Antibody Fv design against an Mth938-like domain-containing protein

The target was an Mth938-like domain-containing protein from Hyphomicrobiales, possibly a single domain of it: MSHRGSLLCLPDGIWAWEITAAGMIDSASLARVAAQADRIDTLIIGTGGDVWIAPPSLRAGLREQKIVLDTMQTGPAIRTYNVMLGEGRRVAAALIAVP

The starting Fv: VH: QVQLVQSGAEVKKPGSSVKVSCKASGGTFGILAGGWVRQAPGQGLEWVGSVFRNRGIANYARKFQGRVTITADKSSNIAYMELTSLRFEDTAVYYCARMFNLSITGGDIYIGLTTYVWGQGTTVTVSS VL: QSALTQPPSASGSPGQSVTISCTGTYNDVGDFNYVSWYQQHAGKVPKLMIFEDNFRYSGVPDRFSGSKSGNTASLTVSGLQAEDEADYYCSSYLGDGIYQVFGGGTKLTVL

The two are predicted to dock like this:
């Protein structure tokens, strides 16, 4: 099954994500992640094809919920997510589509 | 870790229906794609179908199309498989499974069916 | 029947290496399909050993390894131990990701 567009991969399911570029990422766009923070140790953000540095306030807010943020391009993010999931870790992903 | 607990064994007559349940319990784990795999006595594993928990979208193996319905209840963390018009050859152990994997090709994200967690199995026996 | 062909049996002595093959037909394996491997002891539920062709699932000993070349995937068990005696199934999905298929299974006997 293929999906066009961005995805959130969370403990409660796979969700379409309206974010199309890393610069649009903020606390509001990650609200579904925050709502499930007690089930997540690590959030992987796949930023599409671009390099993106998460704002310090966003990283700090996730840390306060005990979520470690890791950011990378979407391809590497998918591979990292699959490995951590296979290791039985509590991992979520927010993946920006790559055209 | 997540555990999948299935309903008990069933003995059914040909032409009837069976509905097997699977409840996910235990710790927090990622995306549940409720899937079903069966194994007839002395035979190999056979995929029946799968459903994604949050959208209720189900896909079935061709041989079961029209006879199987796989559903997931978002509120109760329970998945179901119903198989109708039962035949002797449907005698098998039915496993529920958590299935999920991601890949990317040409910018598209693909959802694959790696089976991470298996239920204990539900024996369905079809006999007259 | 199964779209993935495995030998029906394999055997080895303790400490040896055994490789189990899994070959797809032209239409089922060889492009962008990921292969996984499952172990099933007699009377037990299957368990995941290898995913994404060559990654070990949590808790799987490093003597289990997976590889894929062309349309053939392989599971290698090195340092064979008595508890490795089980049935082994490969599995993949079609390129669009919606179908799972299993191999017919290989019974591994430890001599």
């Amino acid at each position: 099954m293929s999906h066009r567009g961005s995805l959130l991969c969370l403990p409660d399911g796979i969700w379409a994500w309206e974010i199309t570029a890393a610069g649009m990422i903020d606390s509001a766009s990650l609200a579904r992640v925050a709502a499930q923070a007690d089930r997540i140790d690590t959030l992987i953000i796949g930023t599409g094809g671009d390099v993106w540095i998460a704002p310090p306030s966003l990283r700090a807010g996730l840390r306060e919920q005990k979520i470690v943020l890791d950011t990378m391009q979407t391809g590497p993010a998918i591979r990292t997510y699959n490995v951590m999931l296979g290791e039985g870790r509590r991992v979520a992903a927010a993946l920006i589509a790559v055209p | 870790q997540v555990q999948l607990v299935q309903s008990g064994a069933e003995v059914k007559k040909p032409g009837s229906s069976v509905k097997v349940s699977c409840k996910a319990s235990g710790g927090t784990f990622g995306i549940l794609a409720g899937g079903w795999v069966r194994q007839a006595p002395g035979q190999g594993l056979e995929w029946v179908g799968s459903v994604f928990r949050n959208r209720g979208i189900a896909n079935y193996a061709r041989k079961f199309q029209g006879r199987v319905t796989i559903t997931a209840d978002k509120s109760s963390n329970i998945a179901y498989m119903e198989l109708t018009s039962l035949r002797f050859e449907d005698t098998a152990v039915y496993y529920c499974a958590r299935m999920f994997n991601l890949s990317i090709t040409g910018g598209d994200i693909y959802i694959g069916l790696t089976t991470y967690v298996w239920g204990q199995g539900t024996t369905v026996t079809v006999s007259s | 029947q199964s779209a993935l062909t495995q030998p029906p049996s394999a055997s080895g002595s303790p400490g040896q290496s055994v490789t189990i093959s899994c070959t797809g037909t032209y239409n089922d394996v060889g492009d962008f399909n990921y292969v996984s491997w499952y172990q099933q002891h007699a009377g037990k539920v299957p368990k995941l050993m290898i995913f994404e062709d060559n990654f070990r699932y949590s808790g799987v000993p490093d003597r289990f390894s997976g590889s894929k070349s062309g349309n053939t995937a392989s599971l290698t068990v090195s340092g064979l131990q008595a508890e490795d005696e089980a049935d082994y199934y490969c599995s993949s999905y079609l390129g669009d990701g919606i179908y799972q298929v299993f191999g017919g299974g290989t019974k591994l006997t430890v001599l």

The site took in the target's N-terminal stretch from M1 to I14, a helical face running from T74 to E87, the loop beginning at G88, and the C-terminal end from L95 to P99. Binder residues are marked heavy or light and numbered sequentially along each chain, without an antibody numbering scheme. All structures and effects on binding were computed, and none was measured. Each round was compared with the baseline, meaning the best design so far. The first baseline was the starting Fv, which could not be placed reliably on the target.

Round 1. Heavy I111F in CDR-H3 and light I98F in CDR-L3 together gave a predicted gain, and both entered the baseline. The Fv now had a defined pose, with heavy F111 making a backbone hydrogen bond to target M1 and resting against target M1, L7 and I14. Light F98 also lay against target M1. The larger rings probably covered this hydrophobic patch better than isoleucine, though neither replacement was tested alone.

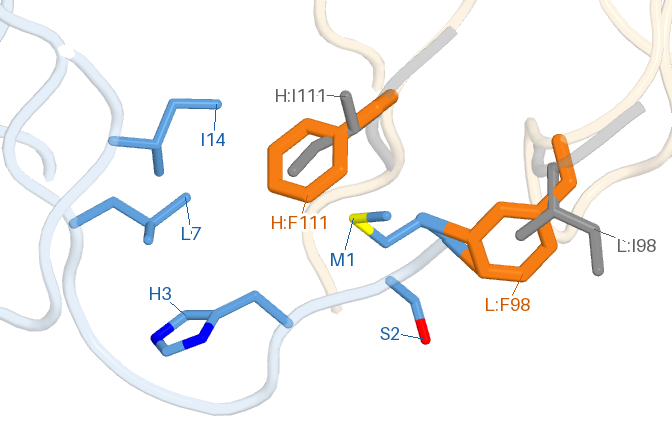
Heavy I111F and light I98F near target M1, L7 and I14, with old side chains in gray, new ones in orange and target residues in blue. Throughout, dashed lines are the polar contacts of just the one model drawn; a bond that most other predictions lack is treated as absent in the text.

Round 2. Heavy Y116G in CDR-H3 ranked far lower and was dropped. The tyrosine had rested on target G86, and with glycine there was no dependable pose. A target glycine leaves backbone exposed for a flat ring to cover, so removing the ring plausibly cost that fit and may also have loosened the base of the loop.

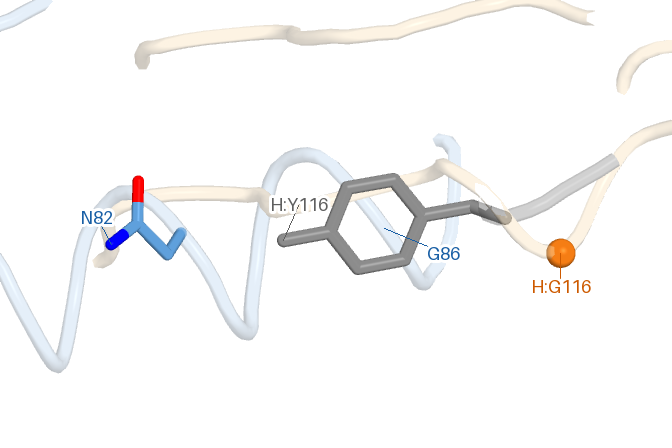
Heavy Y116G, laid onto the earlier design's pose, beside target N82 and G86.

Round 3. Heavy F111R produced a large predicted loss, so phenylalanine stayed. Its ring had contacted target M1, L7 and I14, whereas the arginine variant could not be placed with confidence. A charged group is costly to bury among such nonpolar side chains, which was the likely problem.

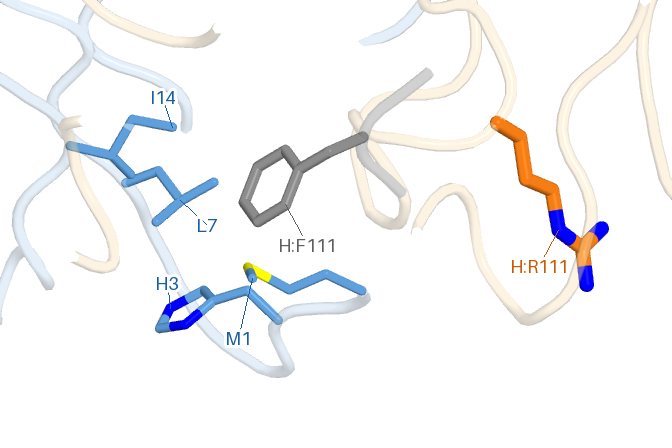
Heavy F111R, superimposed on the earlier design's pose, with target M1, H3, L7 and I14.

Round 4. Heavy F111P came out far behind in the prediction and was discarded. No reliable complex remained. Proline lacks an amide hydrogen and restricts the backbone, so it may have disrupted the main-chain pairing with target M1 as well as giving up the ring's reach to target L7 and I14.

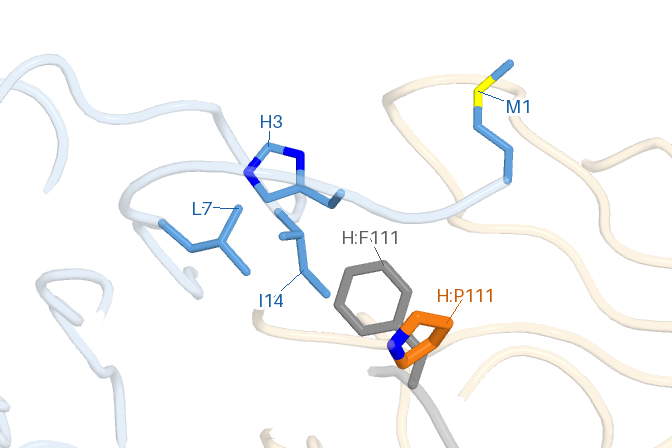
Heavy F111P with target M1, H3, L7 and I14.

Round 5. Heavy S103Q in CDR-H3 with light Y57N in CDR-L2 ranked lower, and neither was kept. Heavy S103 had only grazed target I78, while light Y57 had lain against target G86 and hydrogen-bonded to its backbone. The variant's pose was uncertain. Asparagine may have been too short to reach, or glutamine too bulky for its place, but the two effects could not be separated.

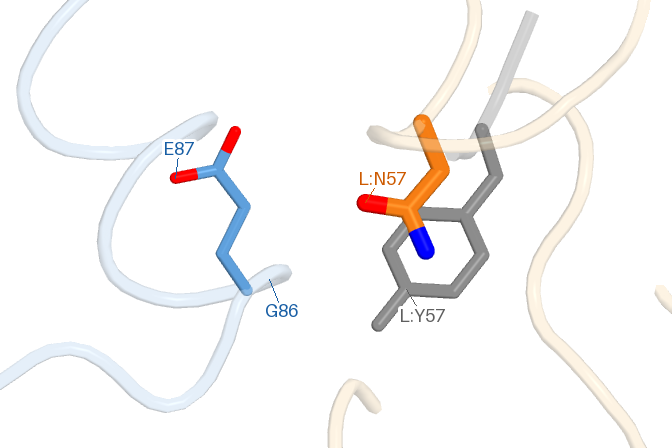
Light Y57N beside target G86 and E87.

Round 6. For heavy I57L in CDR-H2 with light E52Y in CDR-L2, the predicted effect was strongly negative, and the baseline stood. Light E52 had formed a salt bridge with target R79 and a hydrogen bond to target N82, while heavy I57 had scarcely reached target M1. The variant had no settled pose. Loss of the charge pair seemed the likelier cause, although it was not isolated.

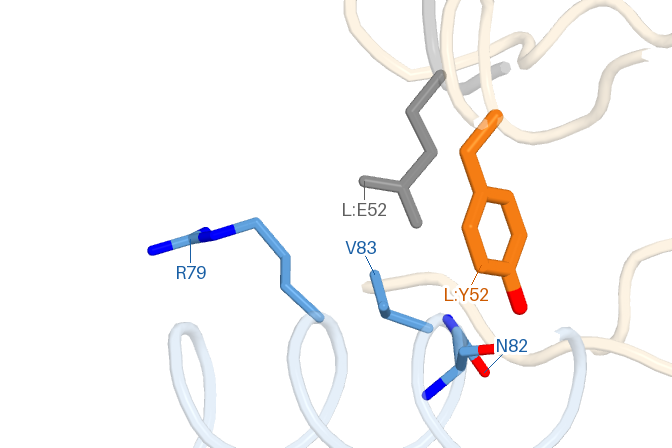
Light E52Y with target R79, N82 and V83.

Round 7. Heavy I109R in CDR-H3 was expected to hurt badly and was not adopted. The isoleucine had sat against target L7 and L95, with its backbone hydrogen-bonded to that of target H3. With arginine the Fv lost its defined placement, probably because these leucines offered nothing to compensate a buried charge.

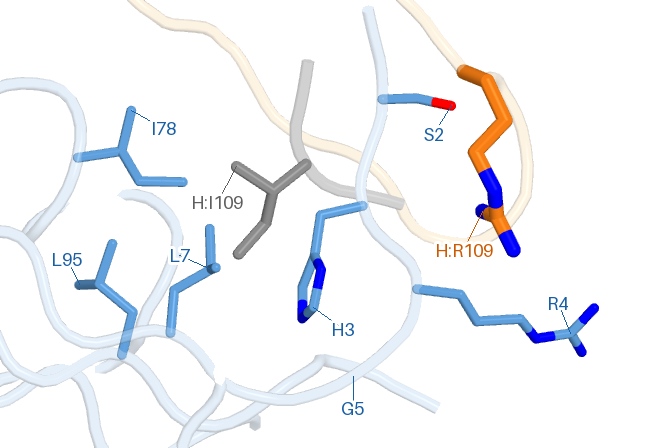
Heavy I109R, laid onto the earlier design's pose, near target H3, L7, I78 and L95.

Round 8. Heavy I109F ranked higher and joined the baseline. Phenylalanine kept the backbone bond to target H3 and the contacts with target L7 and L95, and added packing against target H3, I78 and A97. The pocket apparently had room for a larger side chain, provided it was nonpolar. Elsewhere, heavy V2 gained packing and a backbone bond with target E87, and heavy N101 bonded to target N82. In exchange, heavy N54 and light Y57 lost their bonds to the target backbone, and heavy L102 lost contact with target Y81.

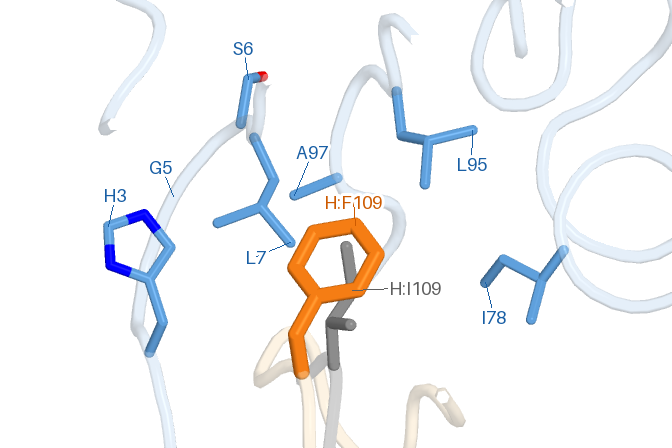
Heavy I109F among target H3, L7, I78, L95 and A97.

Round 9. Heavy N54S in CDR-H2 left the ranking about level, so the baseline did not change. The asparagine had only brushed target D12, G13 and I14, and serine made no consistent contact. This position on the rim appeared to contribute little by this stage.

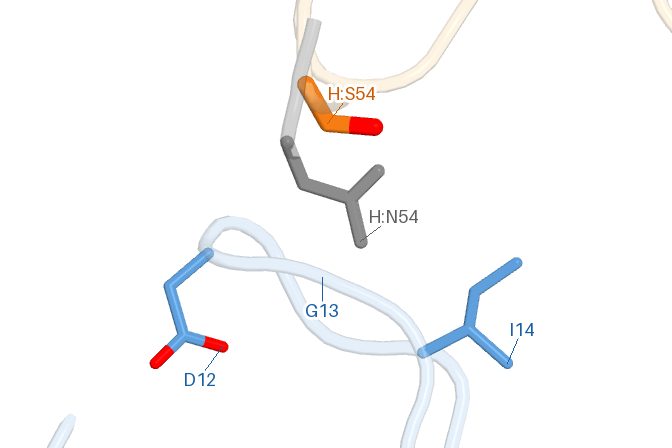
Heavy N54S near target D12, G13 and I14.

Round 10. Heavy G27D in CDR-H1, with heavy I104V and heavy F111Y in CDR-H3, gave a large predicted loss, and all were dropped. Heavy G27 had been just within reach of target G88, heavy I104 had covered target I78, A97 and V98, and heavy F111 had occupied its hydrophobic patch. No trustworthy pose emerged. An added charge, a shortened aliphatic side chain or a buried hydroxyl could each have been responsible.

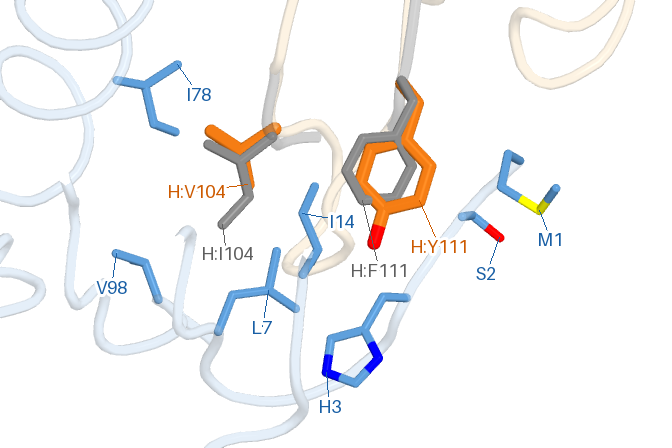
Heavy F111Y and heavy I104V with target M1, L7, I14, I78 and V98.

Round 11. Heavy Y116F came out roughly even in the prediction, and tyrosine was retained. Phenylalanine still covered target G86 but no longer target N82. Heavy V2 lost its contacts with target E87 and heavy N101 its bond to target N82, while heavy F109 reached target T74. Set beside the glycine result, this suggested that the ring mattered much more than its hydroxyl.

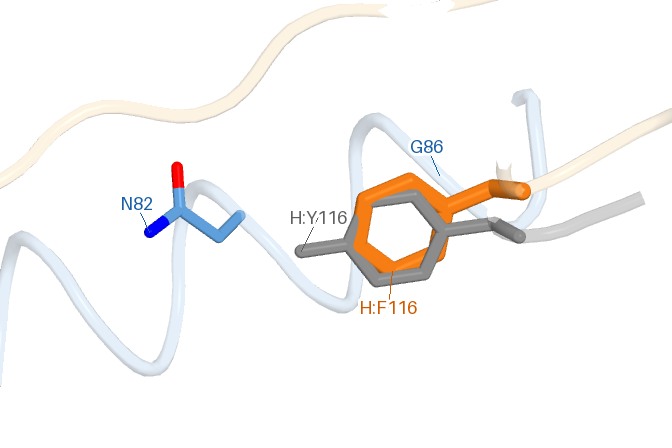
Heavy Y116F beside target N82 and G86.

Round 12. The predicted effect of heavy F111H was negative, and it was set aside. Histidine still touched target M1 and I14, but lost target L7 and the backbone bond to target M1. Heavy F109 also stopped packing against target H3. Unlike arginine or proline, the smaller, more polar ring preserved a pose, but it seemed only a partial substitute for phenylalanine.

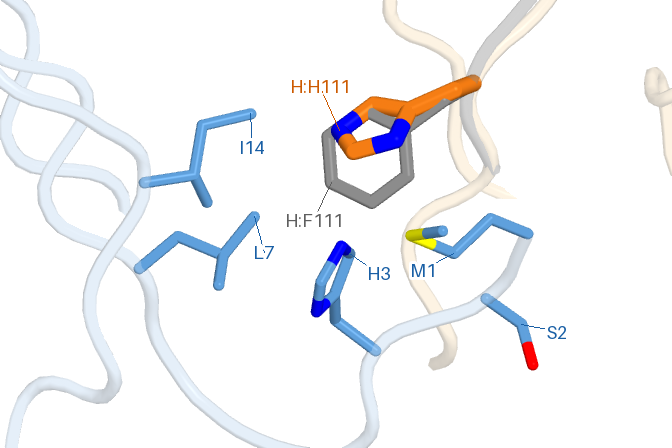
Heavy F111H with target M1, H3, L7 and I14.

Round 13. Heavy I31N in CDR-H1, heavy N54S and light N54D in CDR-L2 came out ahead in the prediction, and all were carried forward. Heavy N31 kept the isoleucine's contact with target I14 and added hydrogen bonds to target Y81 and the backbone of target L10. Heavy S54 only skimmed target G13, and light position 54 had no stable contact before or after. Heavy L32, F100 and F109 gained packing on target G86, N82 and S6 respectively, while heavy V2 and R98 lost bonds to the target backbone. The bonds from heavy N31 were the most plausible source of the gain, since heavy N54S alone had been neutral, but a contribution from the other replacements could not be excluded.

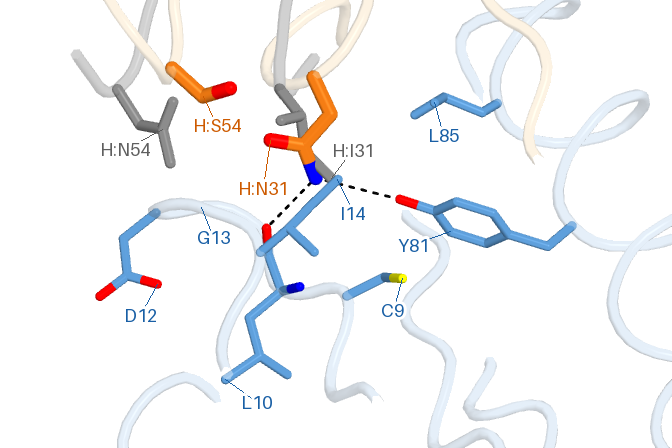
Heavy I31N and heavy N54S near target L10, G13, I14 and Y81.

Round 14. Heavy R55F in CDR-H2 was expected to help and became part of the baseline. Arginine had lain against target M1 alone, whereas phenylalanine spanned target M1 and I14. Heavy F29 also gained contact with target G88. A neutral ring probably suited this nonpolar patch better than a flexible, charged side chain.

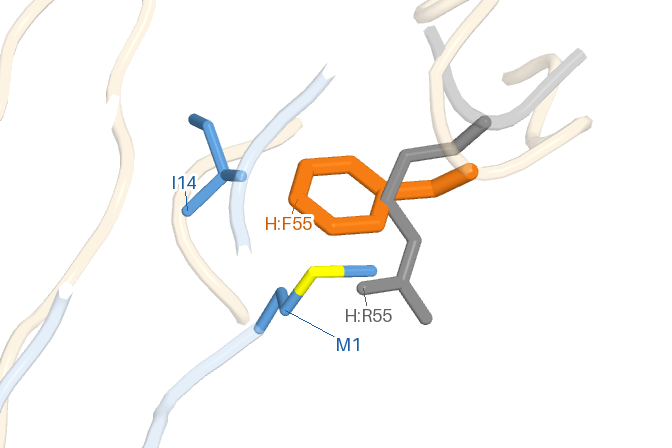
Heavy R55F with target M1 and I14.

Round 15. Heavy S103T ranked lower, so serine stayed. Both residues made only marginal contact with target I78, so the local contacts did not explain the result. Farther away, heavy T28 and F29 lost their hold on target G88 and heavy F55 lost target I14, although heavy V2 reached target G88 and heavy R98 bonded to the backbone of target L85. The branched side chain may have shifted the loop and, with it, the wider fit.

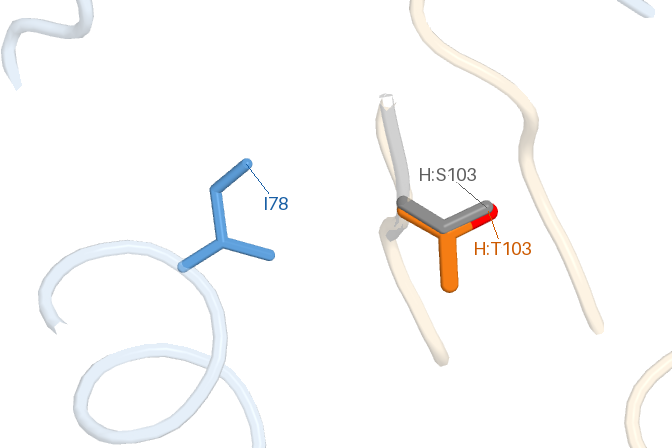
Heavy S103T beside target I78.

Round 16. Heavy Y110F in CDR-H3 with light Y57A fell far behind in the prediction, and neither was kept. Heavy F110 lay against target S2 just as tyrosine had, while light A57 lost the tyrosine's glancing contacts with target V83, G86 and E87. Heavy T28 and F29 parted from target G88 and heavy N31 lost its bond to target Y81, despite new contacts from heavy V2, R98 and F109. Light Y57 may have helped orient the Fv, but it was never replaced on its own.

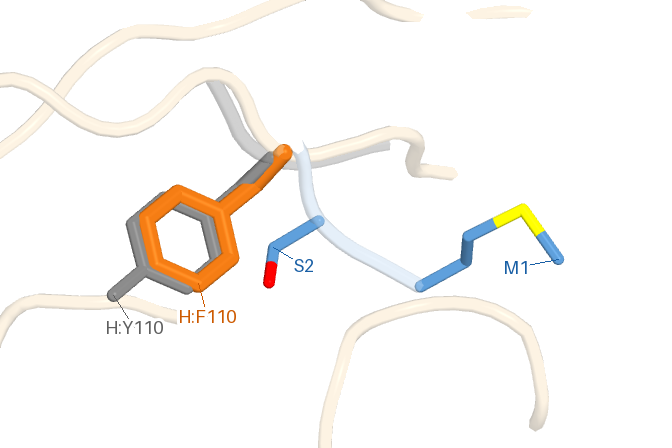
Heavy Y110F with target M1 and S2.

The best design was the baseline from round 14, which ranked far higher than the start and had a confidently predicted interface. It carried heavy I31N, N54S, R55F, I109F and I111F, with light N54D and I98F: VH: QVQLVQSGAEVKKPGSSVKVSCKASGGTFGNLAGGWVRQAPGQGLEWVGSVFRSFGIANYARKFQGRVTITADKSSNIAYMELTSLRFEDTAVYYCARMFNLSITGGDFYFGLTTYVWGQGTTVTVSS VL: QSALTQPPSASGSPGQSVTISCTGTYNDVGDFNYVSWYQQHAGKVPKLMIFEDDFRYSGVPDRFSGSKSGNTASLTVSGLQAEDEADYYCSSYLGDGFYQVFGGGTKLTVL

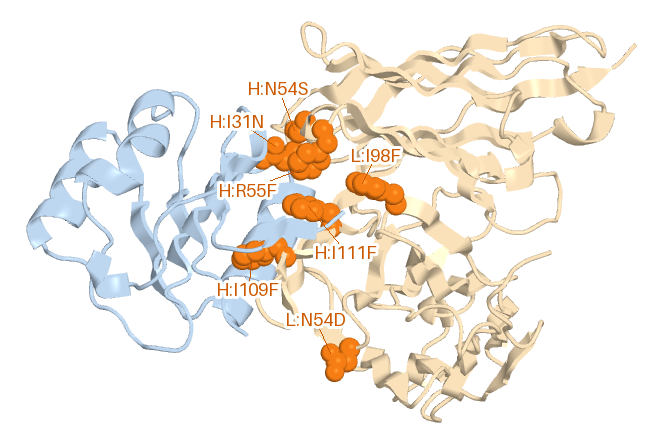
The whole final complex, with the target in pale blue, the binder in pale orange and side chains that differ from the start as orange spheres.

Overall, the predictions favored nonpolar rings on the target's hydrophobic patches. Phenylalanine suited heavy 109, in the pocket lined by target L7, I78, L95 and A97. It also suited heavy 111 and 55, over target M1 and I14, with light F98 alongside. CDR-H3 carried much of the modelled interface, pairing its backbone with target M1, H3 and V98, packing heavy F100, L102 and I104 against the helical face, and setting heavy D108 against target R4. Heavy 116 appeared to need a ring over target G86, and either tyrosine or phenylalanine served.

Polar side chains were favored where they had partners, as with light E52 at target R79 and N82, and heavy N31 at target L10 and Y81, though the evidence for both came from combined replacements. The predictions argued against arginine at heavy 109 or 111, proline or histidine at heavy 111, glycine at heavy 116 and enlarging heavy S103. With less certainty, they also argued against shrinking light Y57 or removing the charge of light E52.